Engineer: The target is a DUF6892 domain-containing protein from Streptomycetaceae, possibly a single domain of it. Its site consists mostly of loops, with a few helical residues alongside.

The target sequence: MTAFRDFNFKLLVVEQLMYWDKTLTPEFSLREHMRARGVEDLDAYVEEKELEYTVLDEARAYFEALEIPAELLATVEELTFDGGHQAFMECAPVWDGEDDLFDVRSLDDLDLLPNLKLFTGARELTLTIPDAVEVLEARGIATR

The starting minibinder: SKRVDLEAVEELARKIRRHMRDEEKKREAIEVVEEAYRGGATFEELARRLGERGFRAFRYIVREAAKER

This is the structural model for those sequences.
């Protein structure tokens, strides 16, 4: 069992493996997940519960419990931090990218990715982790 | 990639108005969508233009709109 320390870092790995590579299956859809739980209209649910700009509990629980095998983690050679990730919208179905909801707060989880070679969007991390580029480069990870 | 049509403009504008908190940015993002439509842009070009203008979160919404078309 591999445990992530930073939920938002885990979502970057999910984006790469589940939505880009498609090697982490099945693909998670918040809309379908909520439909299976009796919520047919996700938009109405979010409005009624006033959940705009938040990670839904159901999505948090799903991704927190999601196990990613070490052999899949070893296949991760690239990560990207980008406000347009599908994983973010599958967690927060109403979000505009104008806050820190998905900011990565720790790079400790780099230890889980033994073959990571390139991190795109590293400068955006420096808003919350000022030495992010230095930490990545010290580990031999190229940054863009 | 498919080109942005009028139905996509209407859907994307609705989503921008629902998602964005800042009225000035809302207006600017909708204008980018409308300009892309008038210029015959593809959904990929629209997503790129939104990202360049700082509206990165809407790239996923654009990709979803393209799938529905």
């Amino acid at each position: 069992m591999t445990a992530f320390r930073d939920f938002n870092f885990k979502l970057l790995v999910v984006e790469q493996l589940m939505y880009w590579d498609k090697t982490l299956t099945p693909e998670f859809s918040l809309r379908e997940h909520m439909r299976a739980r009796g919520v047919e209209d996700l938009d109405a649910y979010v409005e009624e519960k006033e959940l705009e700009y938040t990670v839904l509990d159901e999505a948090r629980a799903y991704f927190e419990a999601l196990e990613i095998p070490a052999e899949l983690l070893a296949t991760v050679e690239e990560l990207t931090f980008d406000g347009g990730h599908q994983a973010f919208m599958e967690c927060a179905p109403v979000w505009d990218g104008e806050d820190d909801l998905f900011d990565v707060r720790s790079l400790d989880d780099l230890d889980l990715l033994p073959n990571l070679k390139l991190f795109t969007g590293a400068r955006e991390l420096t808003l919350t982790i000022p030495d992010a580029v230095e930490v990545l480069e010290a580990r031999g990870i190229a940054t863009r | 990639s498919k080109r942005v049509d009028l139905e996509a403009v209407e859907e994307l504008a609705r989503k921008i108005r629902r998602h964005m908190r800042d009225e000035e940015k809302k207006r600017e993002a909708i204008e980018v969508v409308e300009e892309a439509y008038r210029g015959g842009a593809t959904f990929e070009e629209l997503a790129r233009r939104l990202g360049e203008r700082g509206f990165r979160a809407f790239r996923y919404i654009v990709r979803e709109a393209a799938k529905e078309r």

What does this surface offer?

Analyst: The target presents acidic side chains at Asp43, Asp82, Asp96, Glu98 and Asp99, nonpolar surface at Tyr53, Met89, Val94 and Trp95, and bare backbone at Gly83 and Gly84. The binder faces it with helices 1, 2 and 4 and the loop after helix 1. All structures and binding effects here are predictions, so experiments might show something different.

Engineer: The start is our running best. Its Arg18 touches target Val94 and hydrogen-bonds to Asp43's backbone. Its Arg21 lies against target Tyr53 and forms salt bridges with Asp96 and Asp99. What happens to binding in the R18Y+R21K variant?

Analyst: It likely goes down sharply, and no reliable bound arrangement emerges. Tyrosine removes a charge and lysine has fewer hydrogen-bonding options than arginine, so either swap could be responsible.

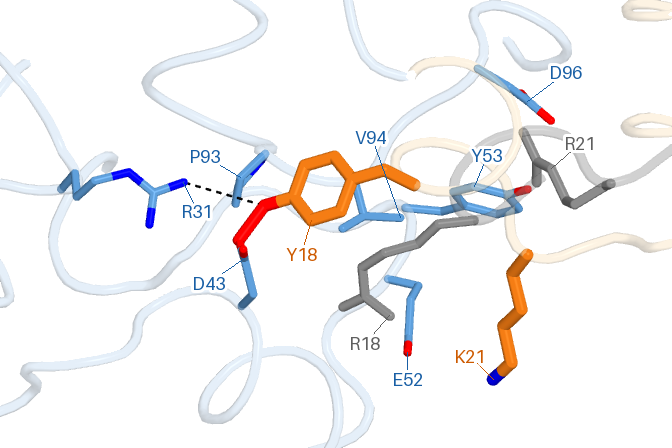
R18Y+R21K near target Asp43, Tyr53, Val94 and Asp96, with old side chains gray, new ones orange and target residues blue. Here and below, any dashes link polar atoms that lie close in one sampled model; a bond that most other predictions lack is treated as absent in the text.

Engineer: R21L+A57L changes that same Arg21 along with binder Ala57, which sits against target Trp95 and Asp96. Predict the outcome for complex formation.

Analyst: It is predicted to be strongly disfavoured, with no dependable placement of the binder. Leucine cannot form salt bridges at 21 and may be too bulky at 57.

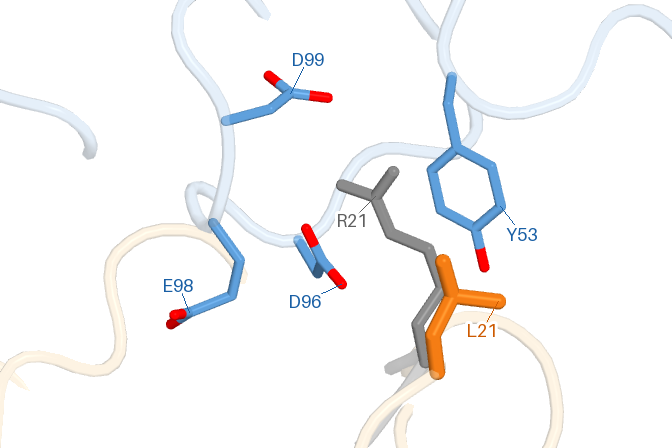
R21L laid onto the earlier pose, beside target Tyr53, Asp96 and Asp99.

Engineer: R18H alone replaces the helix 1 arginine next to target Asp43 and Val94. Say what it does to the interaction.

Analyst: It is predicted to loosen it, leaving the binding geometry uncertain. Histidine is shorter and mostly neutral, which probably suits this acidic neighbourhood less well.

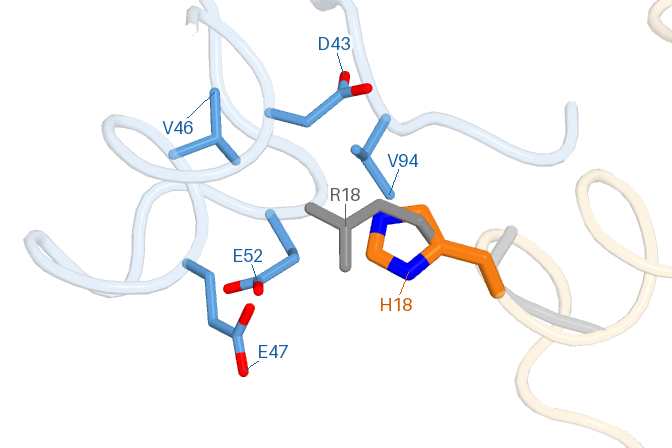
R18H laid onto the earlier pose, near target Asp43, Glu52 and Val94.

Engineer: Binder His19 touches target Val94 and hydrogen-bonds to Trp95's backbone, while binder Arg56 touches target Gly83 and pairs with Glu124. How would binding shift with H19F+R56S?

Analyst: It would probably strengthen greatly, making this the running best. Phe19 keeps a backbone bond to target Tyr53, loses the Trp95 bond and rests on Met89 and Val94. Ser56 retains only target Gly83. Binder Met20 and Phe58 now reach target Asp96, while binder Arg18 and Ile61 let go of Asp43's backbone and Met89 respectively. A smaller residue at 56 may help helix 4 settle, but this trial cannot divide the credit.

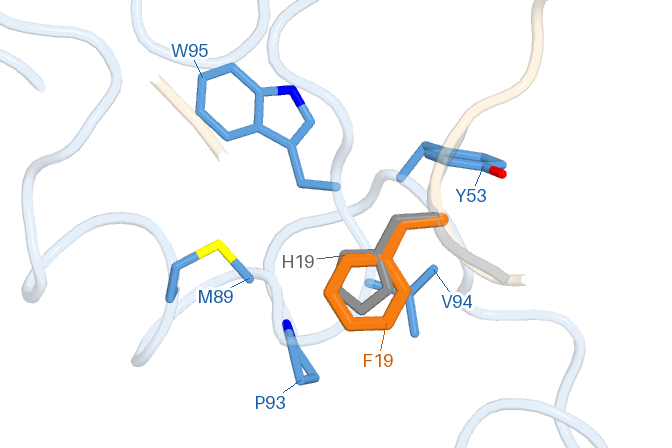
H19F among target Tyr53, Met89, Val94 and Trp95.

Engineer: With both swaps carried forward, binder Tyr60 lies against target Gln86 and Met89, hydrogen-bonding to the former. What happens to binding with Y60L?

Analyst: It likely drops steeply, and the complex has no well-defined structure. Leucine is still hydrophobic, so the broad ring, its hydroxyl or both seem to matter against this target helix.

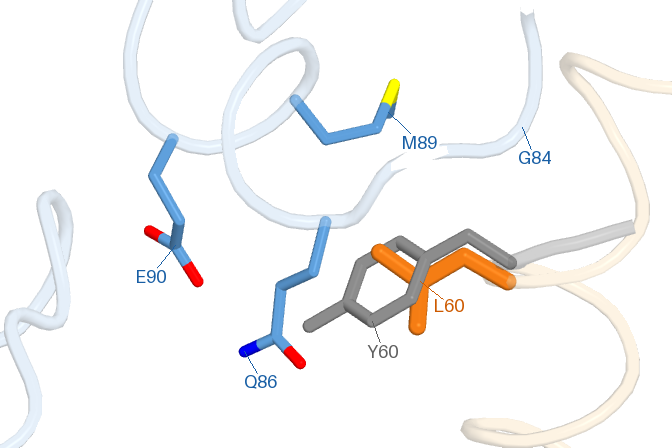
Y60L beside target Gln86, Met89 and Glu90.

Engineer: In the running best, Arg18 forms a salt bridge with target Glu52, and helix 2's Lys25 forms one with target Glu98. Predict how R18E+K25M affects complex formation.

Analyst: It is predicted to be heavily disfavoured, without a trustworthy pose. Two positive charges disappear and a negative one arrives opposite an acidic surface, plausibly turning attraction into repulsion.

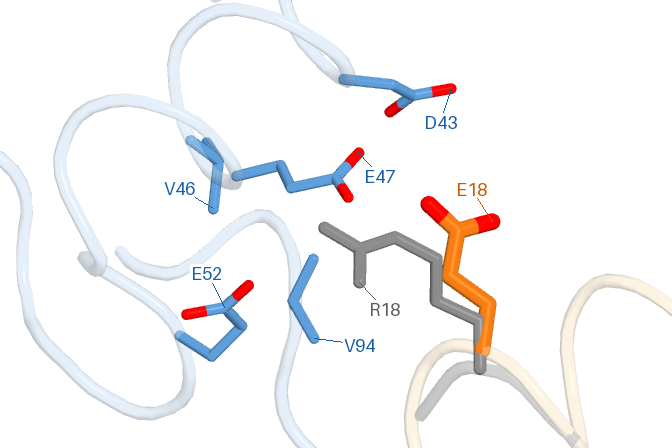
R18E laid onto the earlier pose, near target Asp43, Glu47 and Glu52.

Engineer: Binder Ser56 touches target Gly83, and binder Lys67 has no consistent partner. Say what S56R+K67R does to the interaction.

Analyst: It is expected to loosen it greatly, and the binder finds no clear seat. Because the swap at 67 is conservative, suspicion falls on the long arginine beside the target's glycine loop, though it is not tested alone.

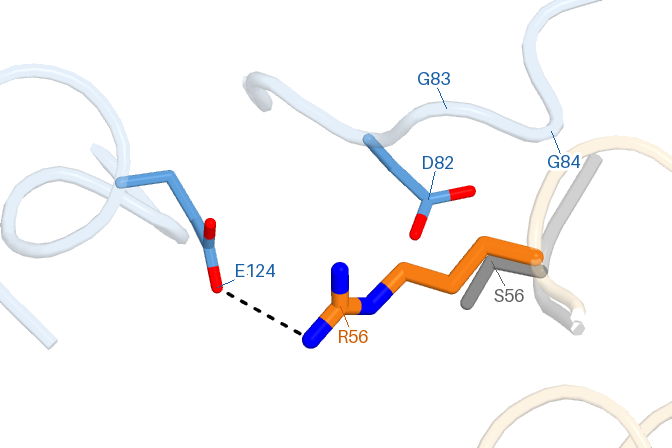
S56R with target Asp82, Gly83, Gly84 and Glu124.

Engineer: Arg59, on binder helix 4, makes a salt bridge with target Asp82. How would binding shift with R59A?

Analyst: It would likely weaken severely, with no credible docking. Alanine has neither the reach nor the charge for that bridge, which suggests the pairing helps anchor the helix.

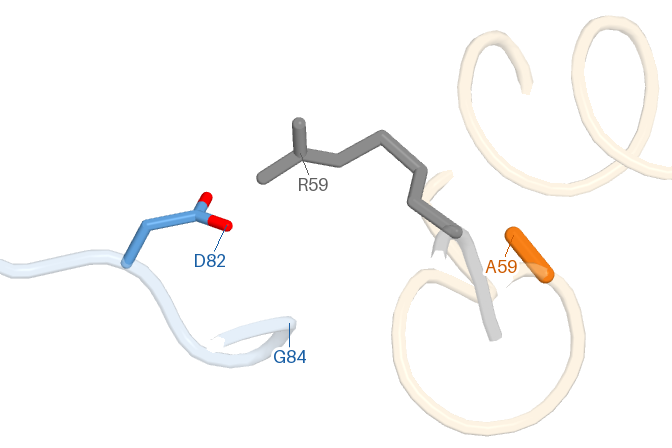
R59A next to target Asp82 and Gly84.

Engineer: Binder Arg21 bridges target Asp96 and Asp99, and binder Phe58 also touches Asp96. What happens to binding in the R21M+F58R variant?

Analyst: It likely falls a long way, leaving no reliable contacts to read. A positive charge at 58 apparently cannot replace the one lost from the binder's loop, and it may do harm of its own.

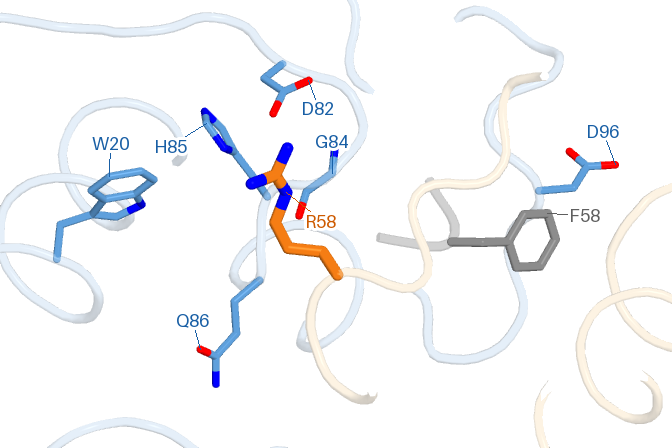
F58R laid onto the earlier pose, with target Asp82, His85, Gln86 and Asp96.

Engineer: R21L+K25N replaces the binder residues paired with target Asp96, Asp99 and Glu98. Predict the outcome for complex formation.

Analyst: It is predicted to be strongly disfavoured, and the binder's position is unresolved. Both replacements are neutral, probably leaving the target's acidic loop without its charge partners.

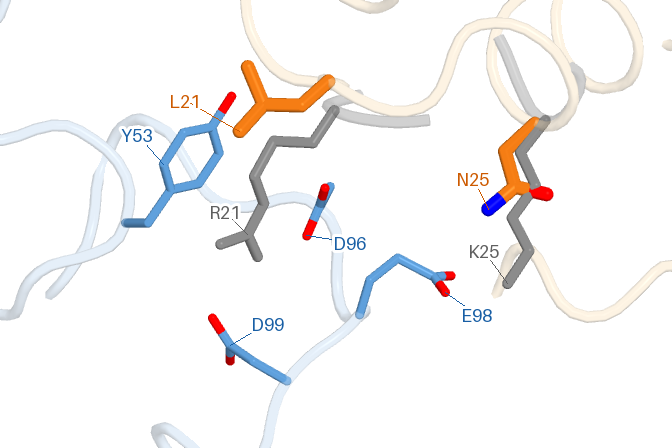
R21L+K25N laid onto the earlier pose, facing target Asp96, Glu98 and Asp99.

Engineer: R21I+S56F changes the arginine at that loop and the serine against target Gly83. Say what it does to the interaction.

Analyst: It is predicted to loosen it drastically, with no convincing complex. Isoleucine cannot pair with the aspartates, and phenylalanine may crowd the target's backbone. The two effects cannot be separated here.

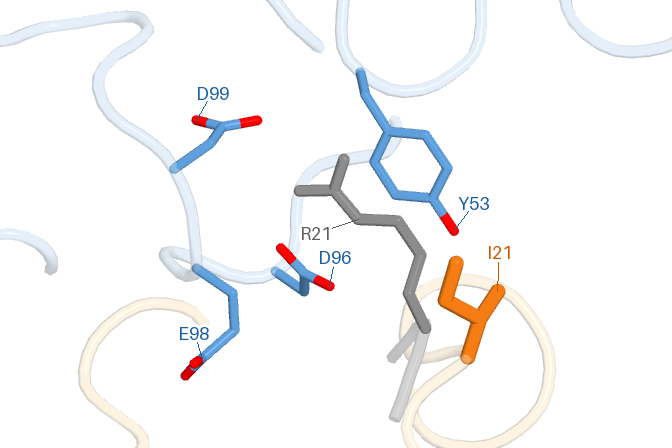
R21I laid onto the earlier pose, near target Tyr53, Asp96 and Asp99.

Engineer: Binder Phe58 rests on target Asp96, while binder Ile61 only grazes target Met89. How would binding shift with F58M+I61H?

Analyst: It would probably strengthen, and both swaps join the running best. Met58 still touches Asp96, and His61 still just brushes Met89. The gains appear at target Gly84: binder Ser56 makes a backbone-to-backbone hydrogen bond with it, Tyr60 leans on it and Arg63 bonds to its backbone. Helix 4 may sit more snugly, although the swapped residues' own contacts don't explain the improvement.

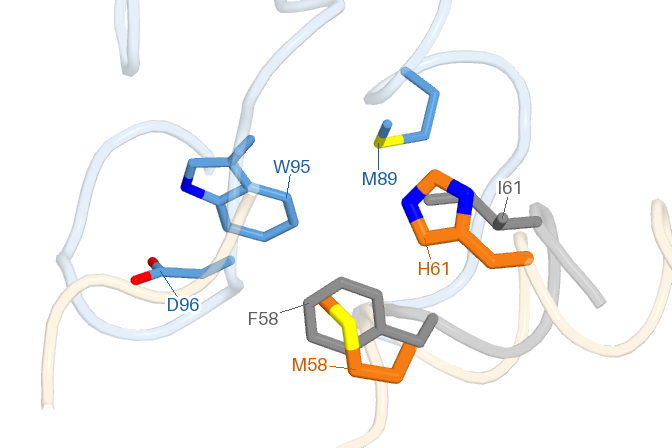
F58M+I61H with target Met89, Trp95 and Asp96.

Engineer: In that design, Ala57 is still tucked against target Trp95 and Asp96. What happens to binding with A57Y?

Analyst: It likely goes down sharply. Tyr57 keeps both partners and adds target Gly97, while binder Tyr60 bonds to target Glu90 and binder His61 presses on Met89. However, the binder loses Ser56's bond to Gly84, Met58's contact with Asp96 and a salt bridge from Arg18 to Asp43. The large ring probably props the binder out of position despite the added contacts.

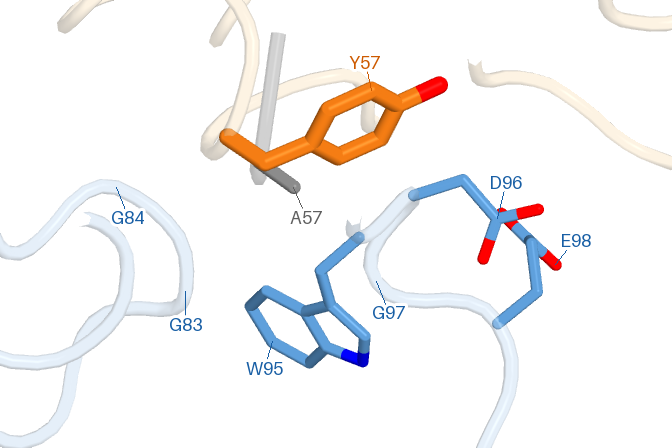
A57Y among target Gly84, Trp95, Asp96 and Gly97.

Engineer: Binder Arg21 holds target Asp96 and Asp99, and binder Arg63 bonds to the backbone of target Gly84. Predict how R21K+R63K affects complex formation.

Analyst: It is predicted to be greatly disfavoured, with no settled binding mode. Both charges are preserved, so arginine's reach or its flat, multiply hydrogen-bonding tip probably matters at one position or both.

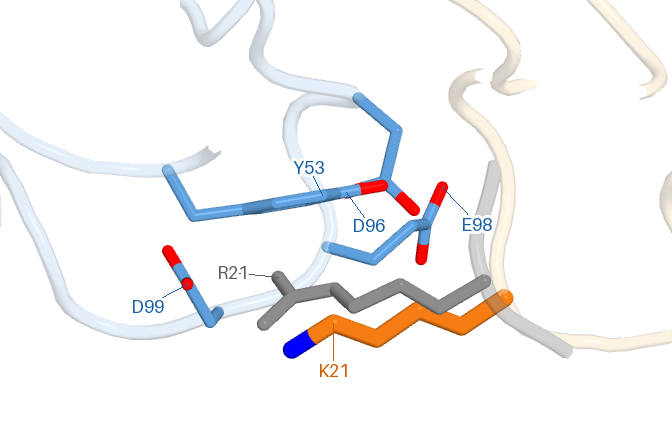
R21K beside target Tyr53, Asp96 and Asp99.

Engineer: Met20, in the binder's loop, touches target Asp96, and binder Ala57 meets both Asp96 and Trp95. Say what M20F+A57Y does to the interaction.

Analyst: It is expected to loosen it substantially. Phe20 only skims target Tyr53 and Asp96. Tyr57 adds target Gly97 and a bond to Asp96's backbone, but binder Ser56 and Tyr60 lose their links to Gly84, and Met58 leaves Asp96. This resembles A57Y alone, again pointing to bulk at 57.

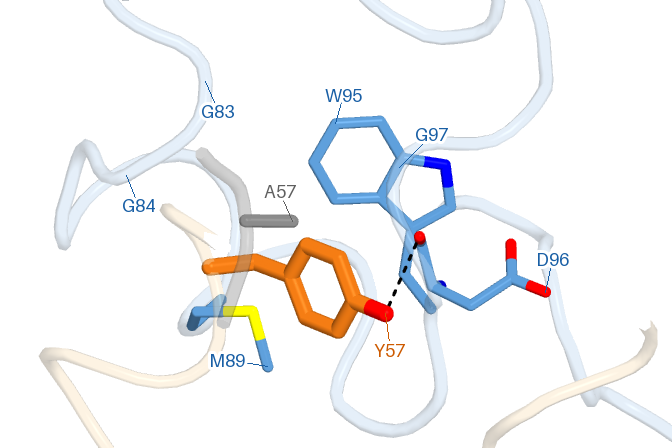
A57Y with target Gly84, Met89, Trp95, Asp96 and Gly97.

Engineer: Binder Lys25 pairs with target Glu98, and binder Tyr60 covers target Gly84, Gln86 and Met89. How would binding shift with K25Y+Y60D?

Analyst: It would likely weaken greatly, and no pose can be trusted. One swap removes a charge partner, while the other trades a packing ring for a carboxylate near target Asp82 and Glu90. Either could be costly.

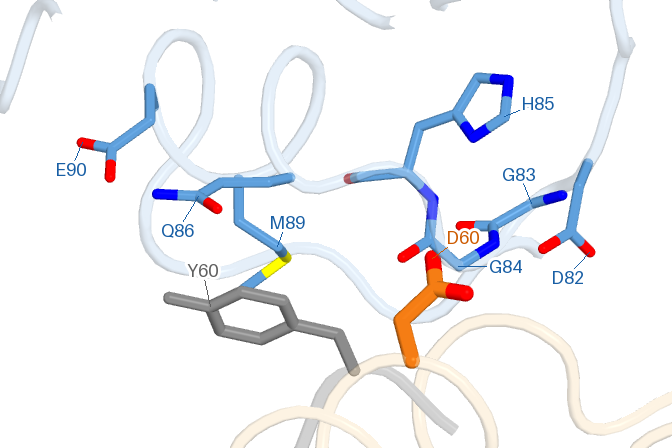
Y60D laid onto the earlier pose, near target Asp82, Gln86, Met89 and Glu90.

Engineer: What happens to binding with M20F alone, at the binder methionine touching target Asp96?

Analyst: It likely stays about the same, so the running best keeps Met20. Phe20 maintains the contact and binder His61 gains packing against target Met89, while binder Ala57 and Met58 slip off Asp96 and Ser56 off Gly83. Position 20 seems to tolerate a ring, which further implicates A57Y in the earlier pair.

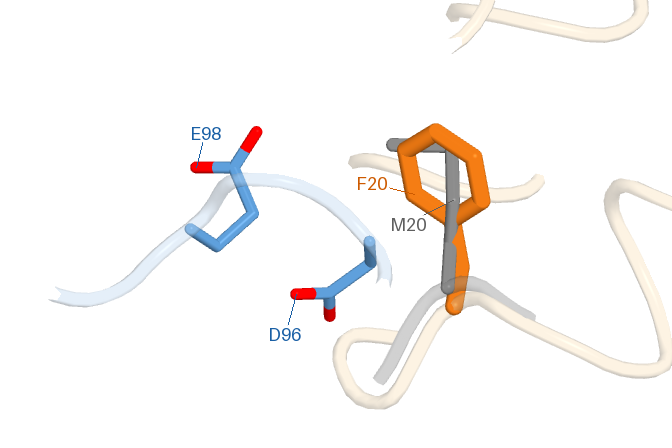
M20F beside target Asp96 and Glu98.

Engineer: Binder Phe19 now rests on target Val94, with its backbone bonded to target Tyr53. Predict the outcome of F19H for complex formation.

Analyst: It is predicted to be favoured, and this becomes the running best. His19 keeps those contacts, touches target Met89 and regains the bond to Trp95's backbone. Histidine probably benefits from a ring that both packs and hydrogen-bonds. This also suggests R56S drove the gain from H19F+R56S, although the surrounding design has since changed.

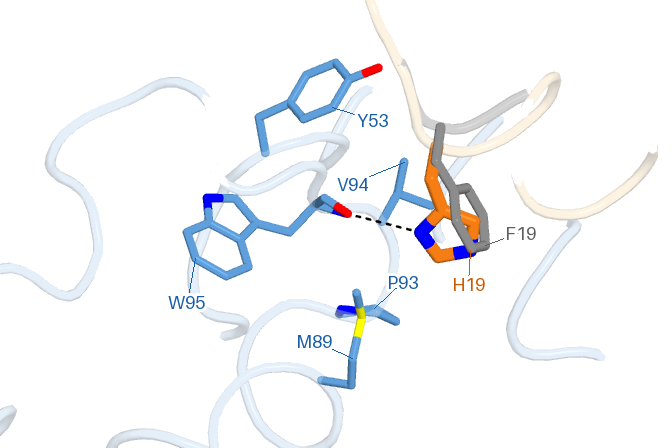
F19H among target Tyr53, Met89, Val94 and Trp95.

Engineer: H19Y+H61Y replaces that histidine and binder His61, which now lies against target Met89. Say what it does to the interaction.

Analyst: It is predicted to loosen it greatly. Tyr61 keeps Met89 and bonds to the backbones of target Pro93 and Trp95, but Tyr19 loses Met89 and Trp95. Binder Ser56 and Tyr60 also release target Gly84, and Arg18 no longer rests on target Asp43. The two larger rings may compete for room around the same loop.

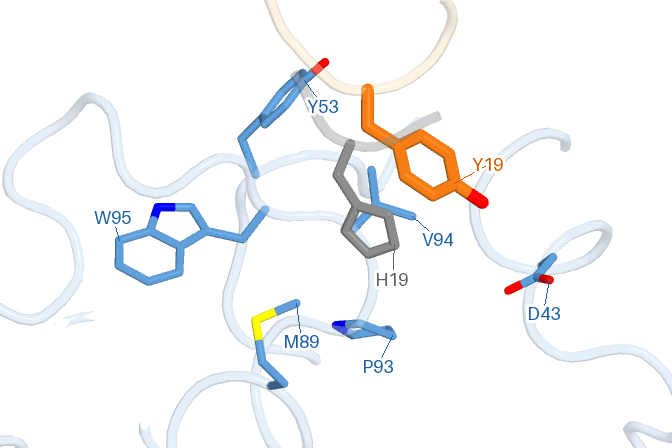
H19Y near target Tyr53, Met89, Pro93, Val94 and Trp95.

Engineer: Which design comes out best overall?

Analyst: The one carrying R56S+F58M+I61H, with His19 as in the start. It is predicted to bind far better than the starting design, through a confidently modelled interface.

Its sequence: SKRVDLEAVEELARKIRRHMRDEEKKREAIEVVEEAYRGGATFEELARRLGERGFSAMRYHVREAAKER

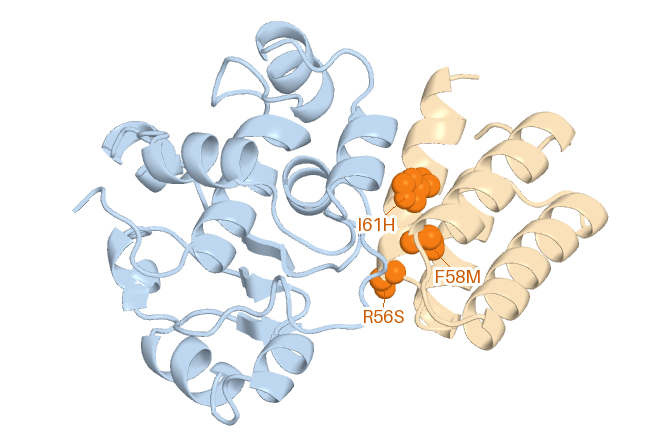
The whole final complex, with the target pale blue, the binder pale orange and side chains that differ from the start as orange spheres.

Engineer: So what does this target want from a binder?

Analyst: The predictions favour positive side chains opposite the target's acids: binder Arg18 near Asp43, Arg21 at Asp96 and Asp99, Lys25 at Glu98 and Arg59 at Asp82. Single swaps support 18 and 59. Every replacement at 21 or 25 fares badly, even lysine at 21, but each comes with a second swap.

On binder helix 4, they favour small residues at 56 and 57, close against the target's loops, and tyrosine at 60 across target Gly84, Gln86 and Met89. Binder Met58 and His61 help as a pair, accompanied by Arg63 bonding to the target's backbone. At binder position 19, a histidine that packs and hydrogen-bonds is preferred to phenylalanine, while 20 accepts methionine or phenylalanine.

They argue against neutralising or reversing those positive charges, removing the tyrosine at 60, putting tyrosines at both 19 and 61, and adding bulk at 57 or, less certainly, 56. A larger side chain's extra contacts appear to count for little when the binder loses its fit against target Gly84.